Q: How does a nanobody grip a mostly helical surface where aromatic and aliphatic side chains lie among acidic ones? Covering the first kind sheds water favorably, while burying the second without a partner is costly. The target is a PIN domain-containing protein from Sulfolobaceae.

Target sequence: MIVDTGVLIEYINEAGKYHEKVRKLIESSTSLFVTPITLSEVLYVSYRVYREAGLNDANDYAKEFVEWLSSKLKVTEINHEIVIKAGEIKKKYGIALPDCYVIATADYLKDKALFKKEKEIIQAPDRIRKELGDIITFIDEI

Starting nanobody: DVQLQESGGGLVQAGGSLRLSCAASGSVDSFKLMGWWRQAPGKEREFVARIDSSGKIELADSVKGRFTISIDSAENTLALQMNRLKPEDTAVYYCFAFRYSIYWGQGTQVTVSS

Co-folded model of the target and the binder:
């Protein structure tokens, strides 16, 4: 499965609804993939979480978290086919570009794109469920 | 799956001392950072003390020279020794721990009477 930022950020949020489920997924022998773009997004989101929690070294802790994720997950390559597909998904559905790369990478690898919530991905969930339902899965469904 | 539980709070006269403890369900040596925050009624939560995995200690200016933070690996606890307590130290004291995730305790009340 190719995991999005929202899933990975649940790891650092102890109070999060999906914290324990995500912790077990990442720490298990389950083969999880992550895009390089998602890792960059995790860095600045985790930095913000750590800074708001009052951690003085928030950027260094965010870098450590991203480095640790890179050791636990398989970091995917971005090729021309994935680039074109991600752009087409952005154009057609208007979702955030990092999520377009997660979906495009999942399609290319014939795997699933794992997201936290439908509302975080799309404004029109029914259309995406109908057209991308074989590629997209949510943390509640697994 | 980390649980933090504070103990040692209570009522004390100004100039007195208290020792807070924080028990962790996981090993205290596994965290990058452990510490104490406090929140007085009607105020924002404020930093008190922290200790990192290398033993580096940081204290808020308001508690320097009065408070000491330590880890007891044998008891698997974090401690805060509070000396020369002032009414301004009255607050709920929260234990926190960090290793990628941030964990908070439930808090223990410290009340310093004049």
């Amino acid at each position: 499965m190719i995991v999005d930022t929202g899933v990975l950020i649940e790891y650092i949020n102890e109070a999060g609804k999906y914290h324990e489920k995500v912790r077990k997924l990442i720490e298990s022998s389950t083969s999880l993939f992550v895009t390089p773009i998602t890792l960059s997004e995790v860095l600045y989101v985790s930095y913000r979480v750590y800074r708001e929690a009052g951690l003085n070294d928030a950027n260094d802790y965010a870098k450590e978290f991203v480095e640790w994720l890179s050791s636990k997950l398989k970091v995917t390559e971005i090729n021309h086919e994935i680039v074109i597909k991600a752009g087409e998904i952005k154009k057609k559905y208007g979702i955030a570009l990092p999520d377009c790369y997660v979906i495009a990478t999942a399609d290319y690898l014939k795997d699933k794109a794992l997201f936290k919530k439908e509302k975080e991905i799309i404004q029109a969930p029914d259309r995406i469920r109908k057209e991308l339902g074989d590629i997209i899965t949510f943390i509640d469904e697994i | 799956d980390v649980q933090l539980q504070e103990s040692g709070g209570g009522l004390v006269q100004a100039g007195g001392s208290l020792r807070l403890s924080c028990a962790a369900s996981g090993s205290v040596d596994s965290f990058k950072l452990m510490g104490w925050w406090r929140q007085a009624p009607g105020k924002e939560r404020e930093f008190v003390a922290r200790i990192d995995s290398s033993g580096k200690i940081e204290l808020a200016d308001s508690v320097k020279g009065r408070f000491t933070i330590s880890i007891d690996s044998a008891e698997n606890t974090l401690a805060l020794q509070m000396n020369r307590l002032k009414p301004e130290d009255t607050a709920v004291y929260y234990c926190f721990a960090f290793r990628y995730s941030i964990y908070w305790g439930q808090g223990t009340q410290v009340t310093v009477s004049s």

A: Substitutions let us examine that balance. All structures and outcomes here come from computed predictions, not from measurements. Each round is compared with the best design so far, called the reference. Numbering runs sequentially along each chain, not by an antibody scheme.

Q: The binder's F98, in CDR3, rests against the target's Y50, L55 and Y61. Does F98H compromise recognition of the target?

A: Yes, predicted recognition is compromised, and F98 stays. Histidine touches the same residues, and the binder's I102 even gains contacts with target I12 and Y50. A more polar ring probably suits this hydrophobic patch less well.

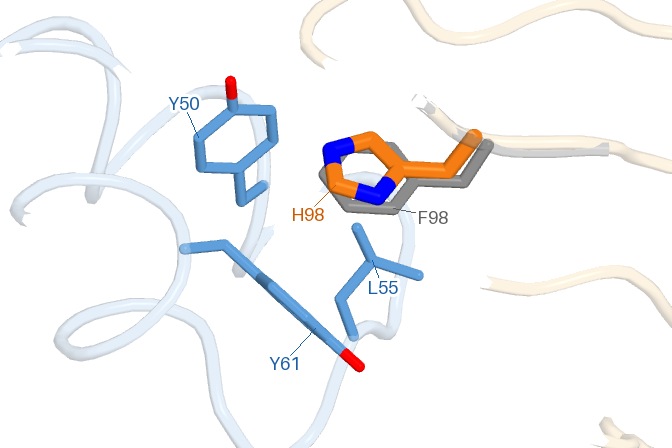
F98H with target Y50, L55 and Y61, showing the old side chain in gray, the new one in orange and target residues in blue. Throughout, dashed lines are the polar contacts of just the one model drawn; some don't hold up in repeat predictions, and the text doesn't count them.

Q: Also in CDR3, S101 hydrogen-bonds to the target's Y11 backbone and touches I12, while I102 meets target L55. Is binding better after F98P+S101T+I102S, or not?

A: It's predicted to be far worse, so the reference stands. The binder cannot be placed reliably on the target. Lost hydrophobic bulk or a loop distorted by proline could be responsible, but this round cannot separate the substitutions.

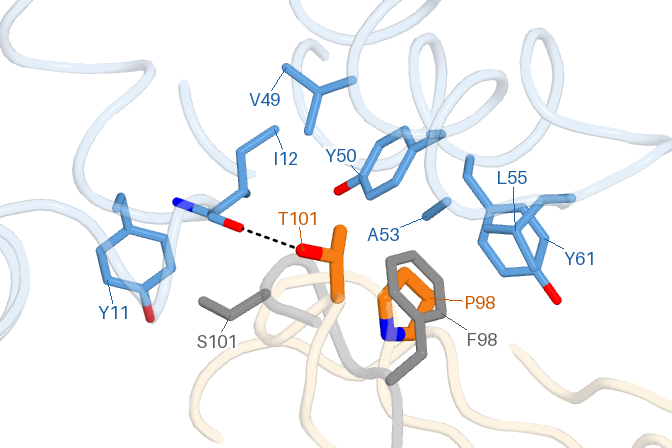
F98P and S101T with target residues including Y11, I12, Y50 and Y61.

Q: True or false: F98G, removing the ring that lies against target Y50, L55 and Y61, would cost the binder some binding.

A: True, much of the predicted binding is lost, and F98 is kept. No dependable bound arrangement emerges. Glycine presumably leaves the patch uncovered and loosens the loop.

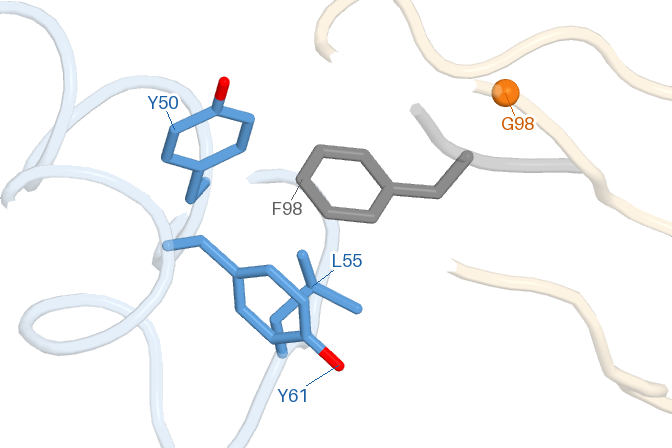
F98G beside target Y50, L55 and Y61.

Q: In CDR1, K32 touches the target's Y61 and forms a salt bridge with its E64. Does K32R compromise recognition?

A: No, modelled recognition improves, and this becomes the reference. Arginine keeps both interactions and also packs against E64. Its broad, flat guanidinium group likely adds contact surface while preserving the charge pairing.

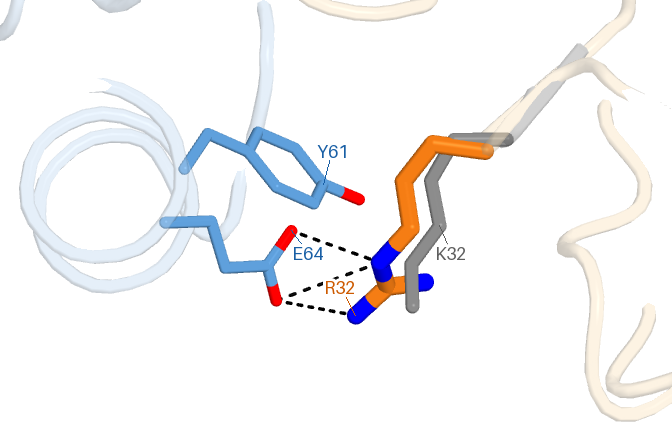
K32R with target Y61 and E64.

Q: In this reference, the binder's I102 makes a backbone-to-backbone hydrogen bond with target I12. Is binding better after I102S, or not?

A: Not better. It's computed to be far worse, with no trustworthy placement, so I102 remains. Serine has the same backbone groups, which suggests that isoleucine's branched, nonpolar side chain helps position or shield that bond.

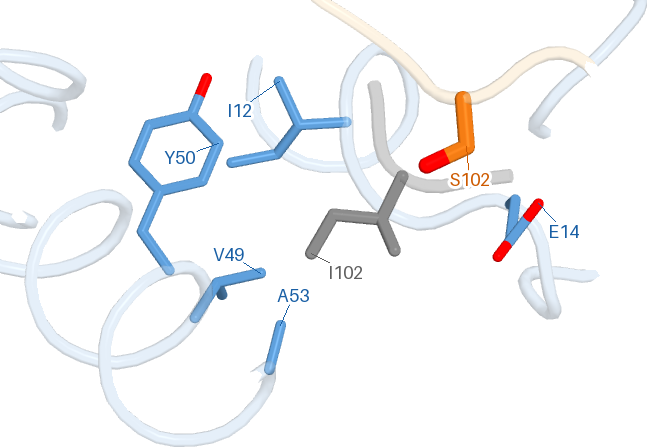
I102S near target I12, E14, V49, Y50 and A53.

Q: The binder's R32 pairs with target E64, both R32 and its neighbor L33 touch target Y61, and F96 in CDR3 touches target L55. True or false: R32E+L33Y+F96Y would cost some binding.

A: True, predicted binding is lost, and none of these is kept. The binder shifts, and E32 has no stable partner. Both new tyrosines touch target Y61, with Y33 hydrogen-bonding to E64 and Y96 to Y61, while the binder's R50 gains a salt bridge to target D57. These gains may fail to offset reversing the charge beside E64, though no single cause is isolated.

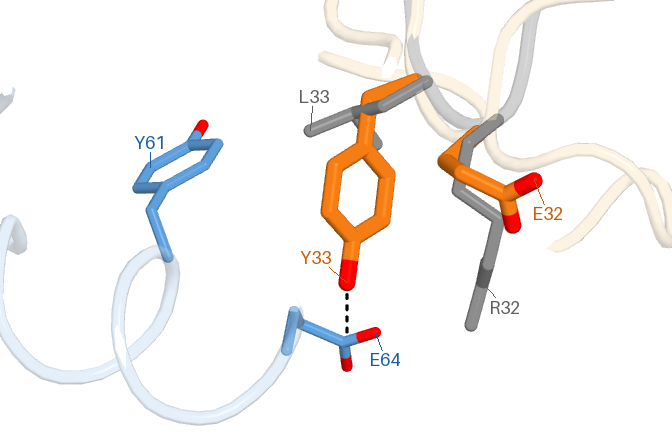
L33Y and R32E near target Y61 and E64, with the old binder laid onto the new pose.

Q: Y100 in CDR3 nestles among target Y11, E64, F65 and W68, and its backbone hydrogen-bonds to target Y50. Does R32E+Y100N+S101G, which also changes the residues bonded to E64 and Y11, compromise recognition?

A: Yes, severely in the prediction, and the reference holds. No credible complex is found. Charge repulsion, a missing aromatic ring and a floppier loop could each contribute.

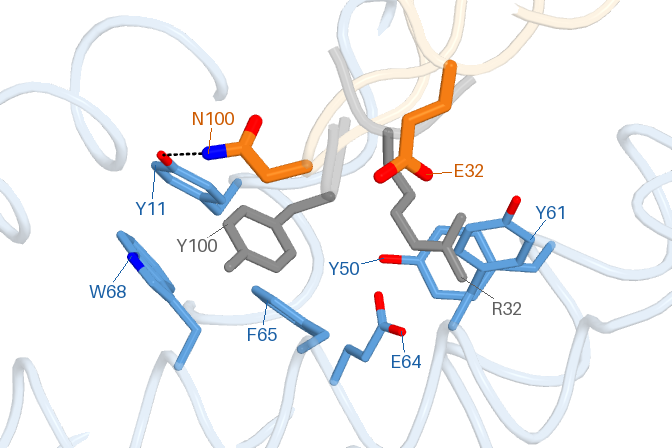
Y100N and R32E with target Y11, Y50, Y61, E64, F65 and W68.

Q: Y100T alone replaces that ring among target Y11, E64, F65 and W68. Is binding better, or not?

A: Expected binding is far worse, so Y100 stays. Where the binder would sit becomes uncertain. Threonine offers a hydroxyl too, but is probably much too short to fill the space among the target's aromatic rings.

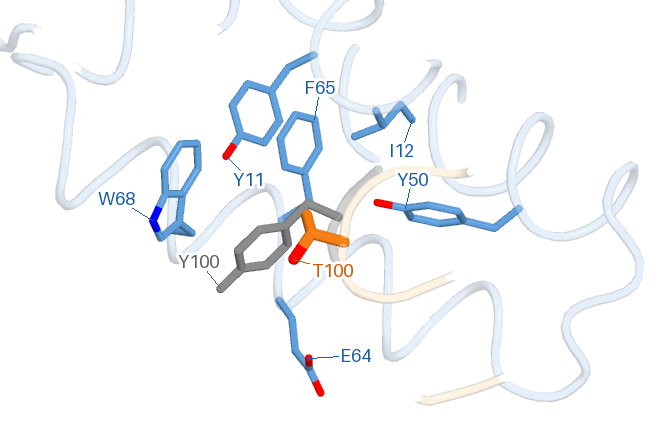
Y100T with target Y11, I12, Y50, E64, F65 and W68.

Q: The binder's S101 bonds to the target's Y11 backbone and touches its I12. True or false: S101T by itself would cost some binding.

A: False; it gains predicted binding and becomes the reference. Threonine preserves both contacts and also reaches target E14 and H19. Its extra methyl group plausibly adds packing while the hydroxyl keeps its job. That benefit is hidden in F98P+S101T+I102S.

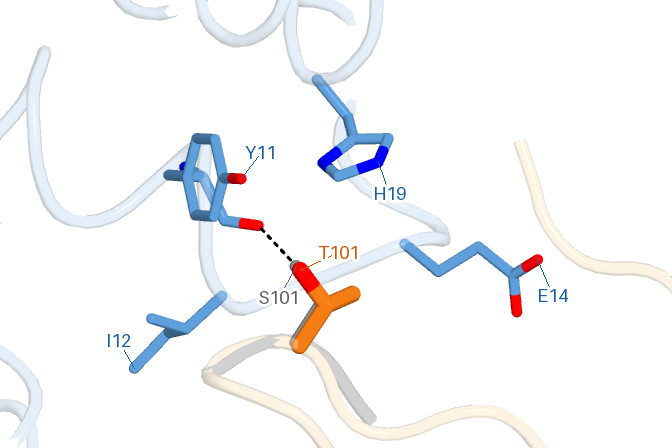
S101T with target Y11, I12, E14 and H19.

Q: V28 in CDR1 has no persistent contact with the target. Does V28I compromise recognition?

A: No, predicted recognition is essentially unaffected, and the reference keeps V28. Isoleucine finds no lasting partner either, so its extra carbon apparently has nothing to act on.

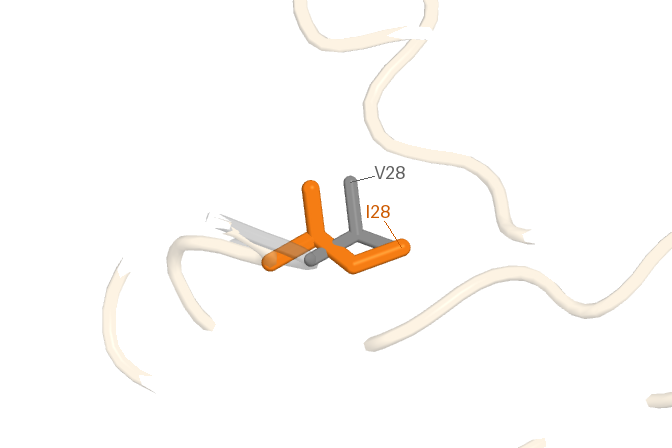
V28I, with no target residue close enough to be drawn.

Q: Y100D puts an acid in place of the ring that meets target Y11, E64, F65 and W68. Is binding better, or not?

A: Not better; the prediction is far worse, and tyrosine is retained. No reliable docking emerges. Like threonine, aspartate lacks the ring's broad surface, and its charge is probably unwelcome beside E64.

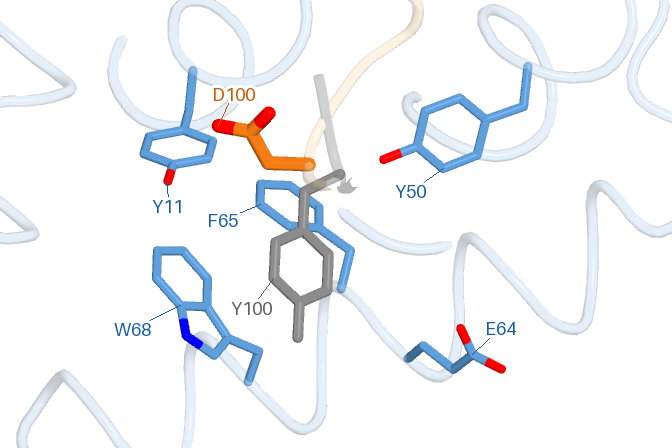
Y100D laid onto the earlier design's pose, with target Y11, Y50, E64, F65 and W68.

Q: D29 and S30 in CDR1 lack stable target contacts, while F98 covers target Y50, L55 and Y61. True or false: D29S+S30R+F98L would cost some binding.

A: False; modelled binding improves, and all three enter the reference. L98 keeps Y50 and Y61 but gives up L55, so a ring is not essential here. S29 and R30 stay unengaged. The binder's R50 and E58 lose contact with target N56, and R50 gains a salt bridge to target D57. Leucine's fit, that bridge or a more positive CDR1 near an acidic surface might help, but the credit cannot be assigned.

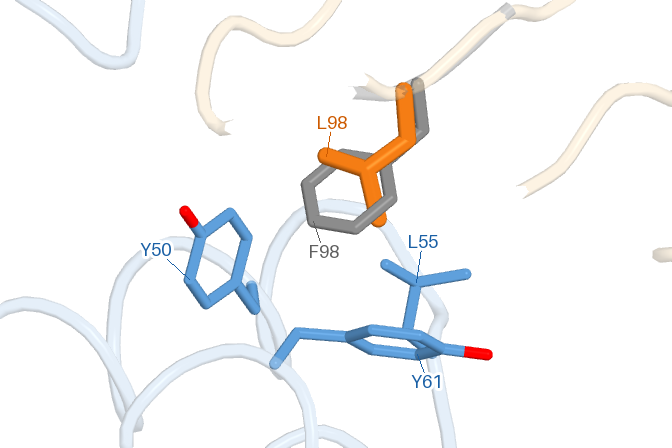
F98L with target Y50, L55 and Y61.

Q: Now the binder's R32 engages target Y61 and E64, L98 touches target Y50 and Y61, and I102 lies against target I12 and Y50 while making its backbone bond. Does R32K+L98F+I102L compromise recognition?

A: Yes, computed recognition suffers, and the reference is unchanged. K32 keeps the salt bridge but loses its packing against E64, and F98 regains L55. L102 keeps the backbone bond and Y50 but trades packing against I12 for target A53 and L55. The binder's R50 loses its bridge to D57. Undoing the favorable K32R plausibly explains part of the decline.

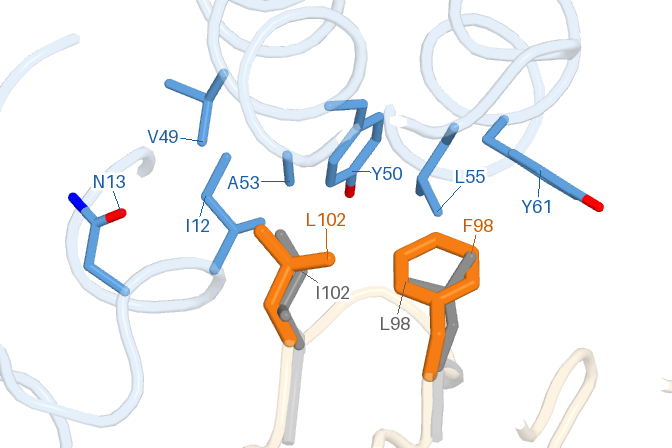
I102L and L98F with target residues including I12, Y50, A53, L55 and Y61.

Q: R50 in CDR2 pairs with target D57. In CDR3, T101 contacts target Y11, I12, E14 and H19, and Y103 touches E14. Is binding better after R50F+T101E+Y103L, or not?

A: It's far worse by prediction, and the set is dropped. F50 has no steady partner, and E101 touches Y11 and I12 without the hydrogen bond. L103 still meets E14. The binder's R99 gains bonds to target Y11 and E27, while its D1 loses target H19 and R23. Losing the D57 bridge and threonine's hydrogen bond while adding an acid near E14 likely outweighs the gains, though the shares are unknown.

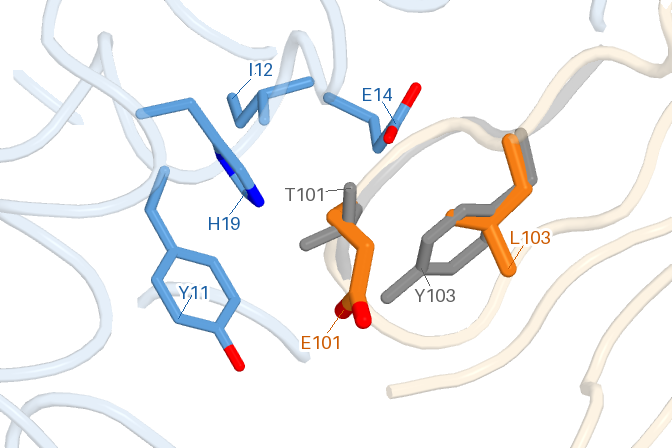
T101E and Y103L with target Y11, I12, E14 and H19.

Q: In the reference, R99 in CDR3 makes no lasting target contact. True or false: R99E would cost some binding.

A: True, expected binding is lost, so R99 stays. E99 is equally unengaged, and the binder's D1 even gains a salt bridge with target R23, so the contacts don't explain the result. Longer-range repulsion from the acidic site is one possibility.

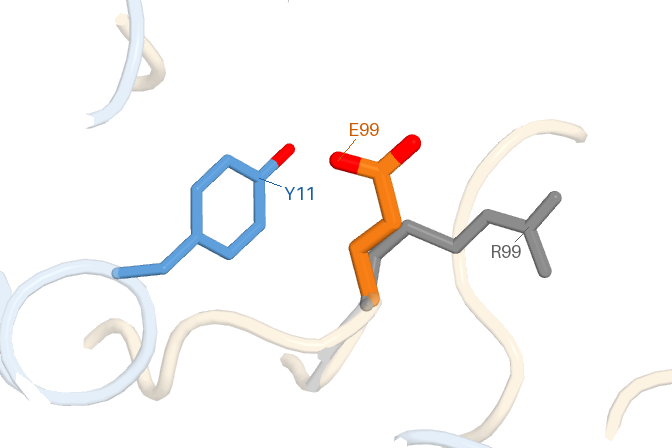
R99E with target Y11.

Q: Does L98M+R99L+I102Y compromise recognition? It changes that unpaired arginine, the leucine against target Y50 and Y61, and the isoleucine against target I12 and Y50.

A: Yes, predicted recognition is badly compromised, and the reference stands. M98 keeps the same partners and L99 has no stable one. Y102 retains the old contacts, adds target N13 and A53, and hydrogen-bonds to N13. These contacts don't account for the drop, which might reflect lost positive charge or strain from the bulky tyrosine.

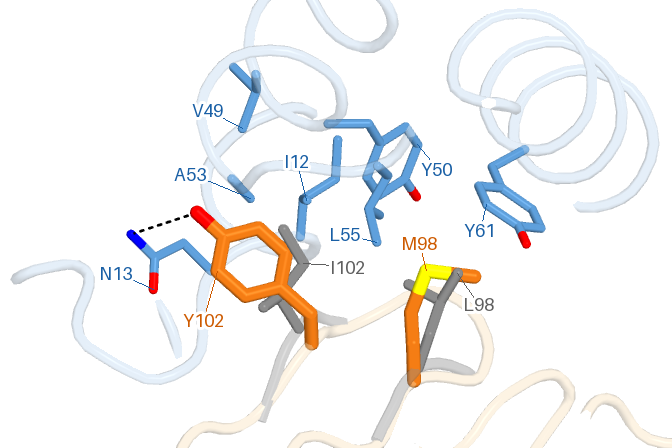
I102Y and L98M with target residues including I12, N13, Y50, A53 and Y61.

Q: Which design comes out best overall?

A: The one carrying D29S+S30R+K32R+F98L+S101T. It is predicted to bind far better than the starting nanobody, and its interface is modelled with confidence.

Its sequence: DVQLQESGGGLVQAGGSLRLSCAASGSVSRFRLMGWWRQAPGKEREFVARIDSSGKIELADSVKGRFTISIDSAENTLALQMNRLKPEDTAVYYCFALRYTIYWGQGTQVTVSS

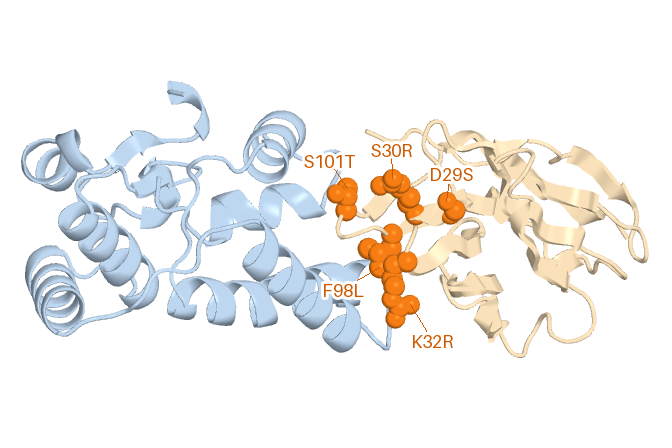
The whole final complex, with the target pale blue, the binder pale orange and the side chains that differ from the start as orange spheres.

Q: What does this target want from a binder?

A: The predictions favor an interface carried by CDR3. They prefer tyrosine at 100, set among target Y11, F65 and W68, and threonine at 101, which combines packing with a hydrogen bond to the target's Y11 backbone. At 102 they favor isoleucine, its backbone bonded to target I12, and at 98 a substantial hydrophobic side chain, leucine or phenylalanine, against target Y50 and Y61.

Around that core they favor positive charge, with the binder's R32 facing target E64, its R50 facing target D57, and arginine over glutamate at 99. The binder's W37, F96 and Y103 add contacts with target G54, L55 and E14, though none is varied alone.

They disfavor glycine or histidine at 98, small polar residues at 100 or 102, and new acids near this site. Extra contacts alone are no assurance of better predicted binding.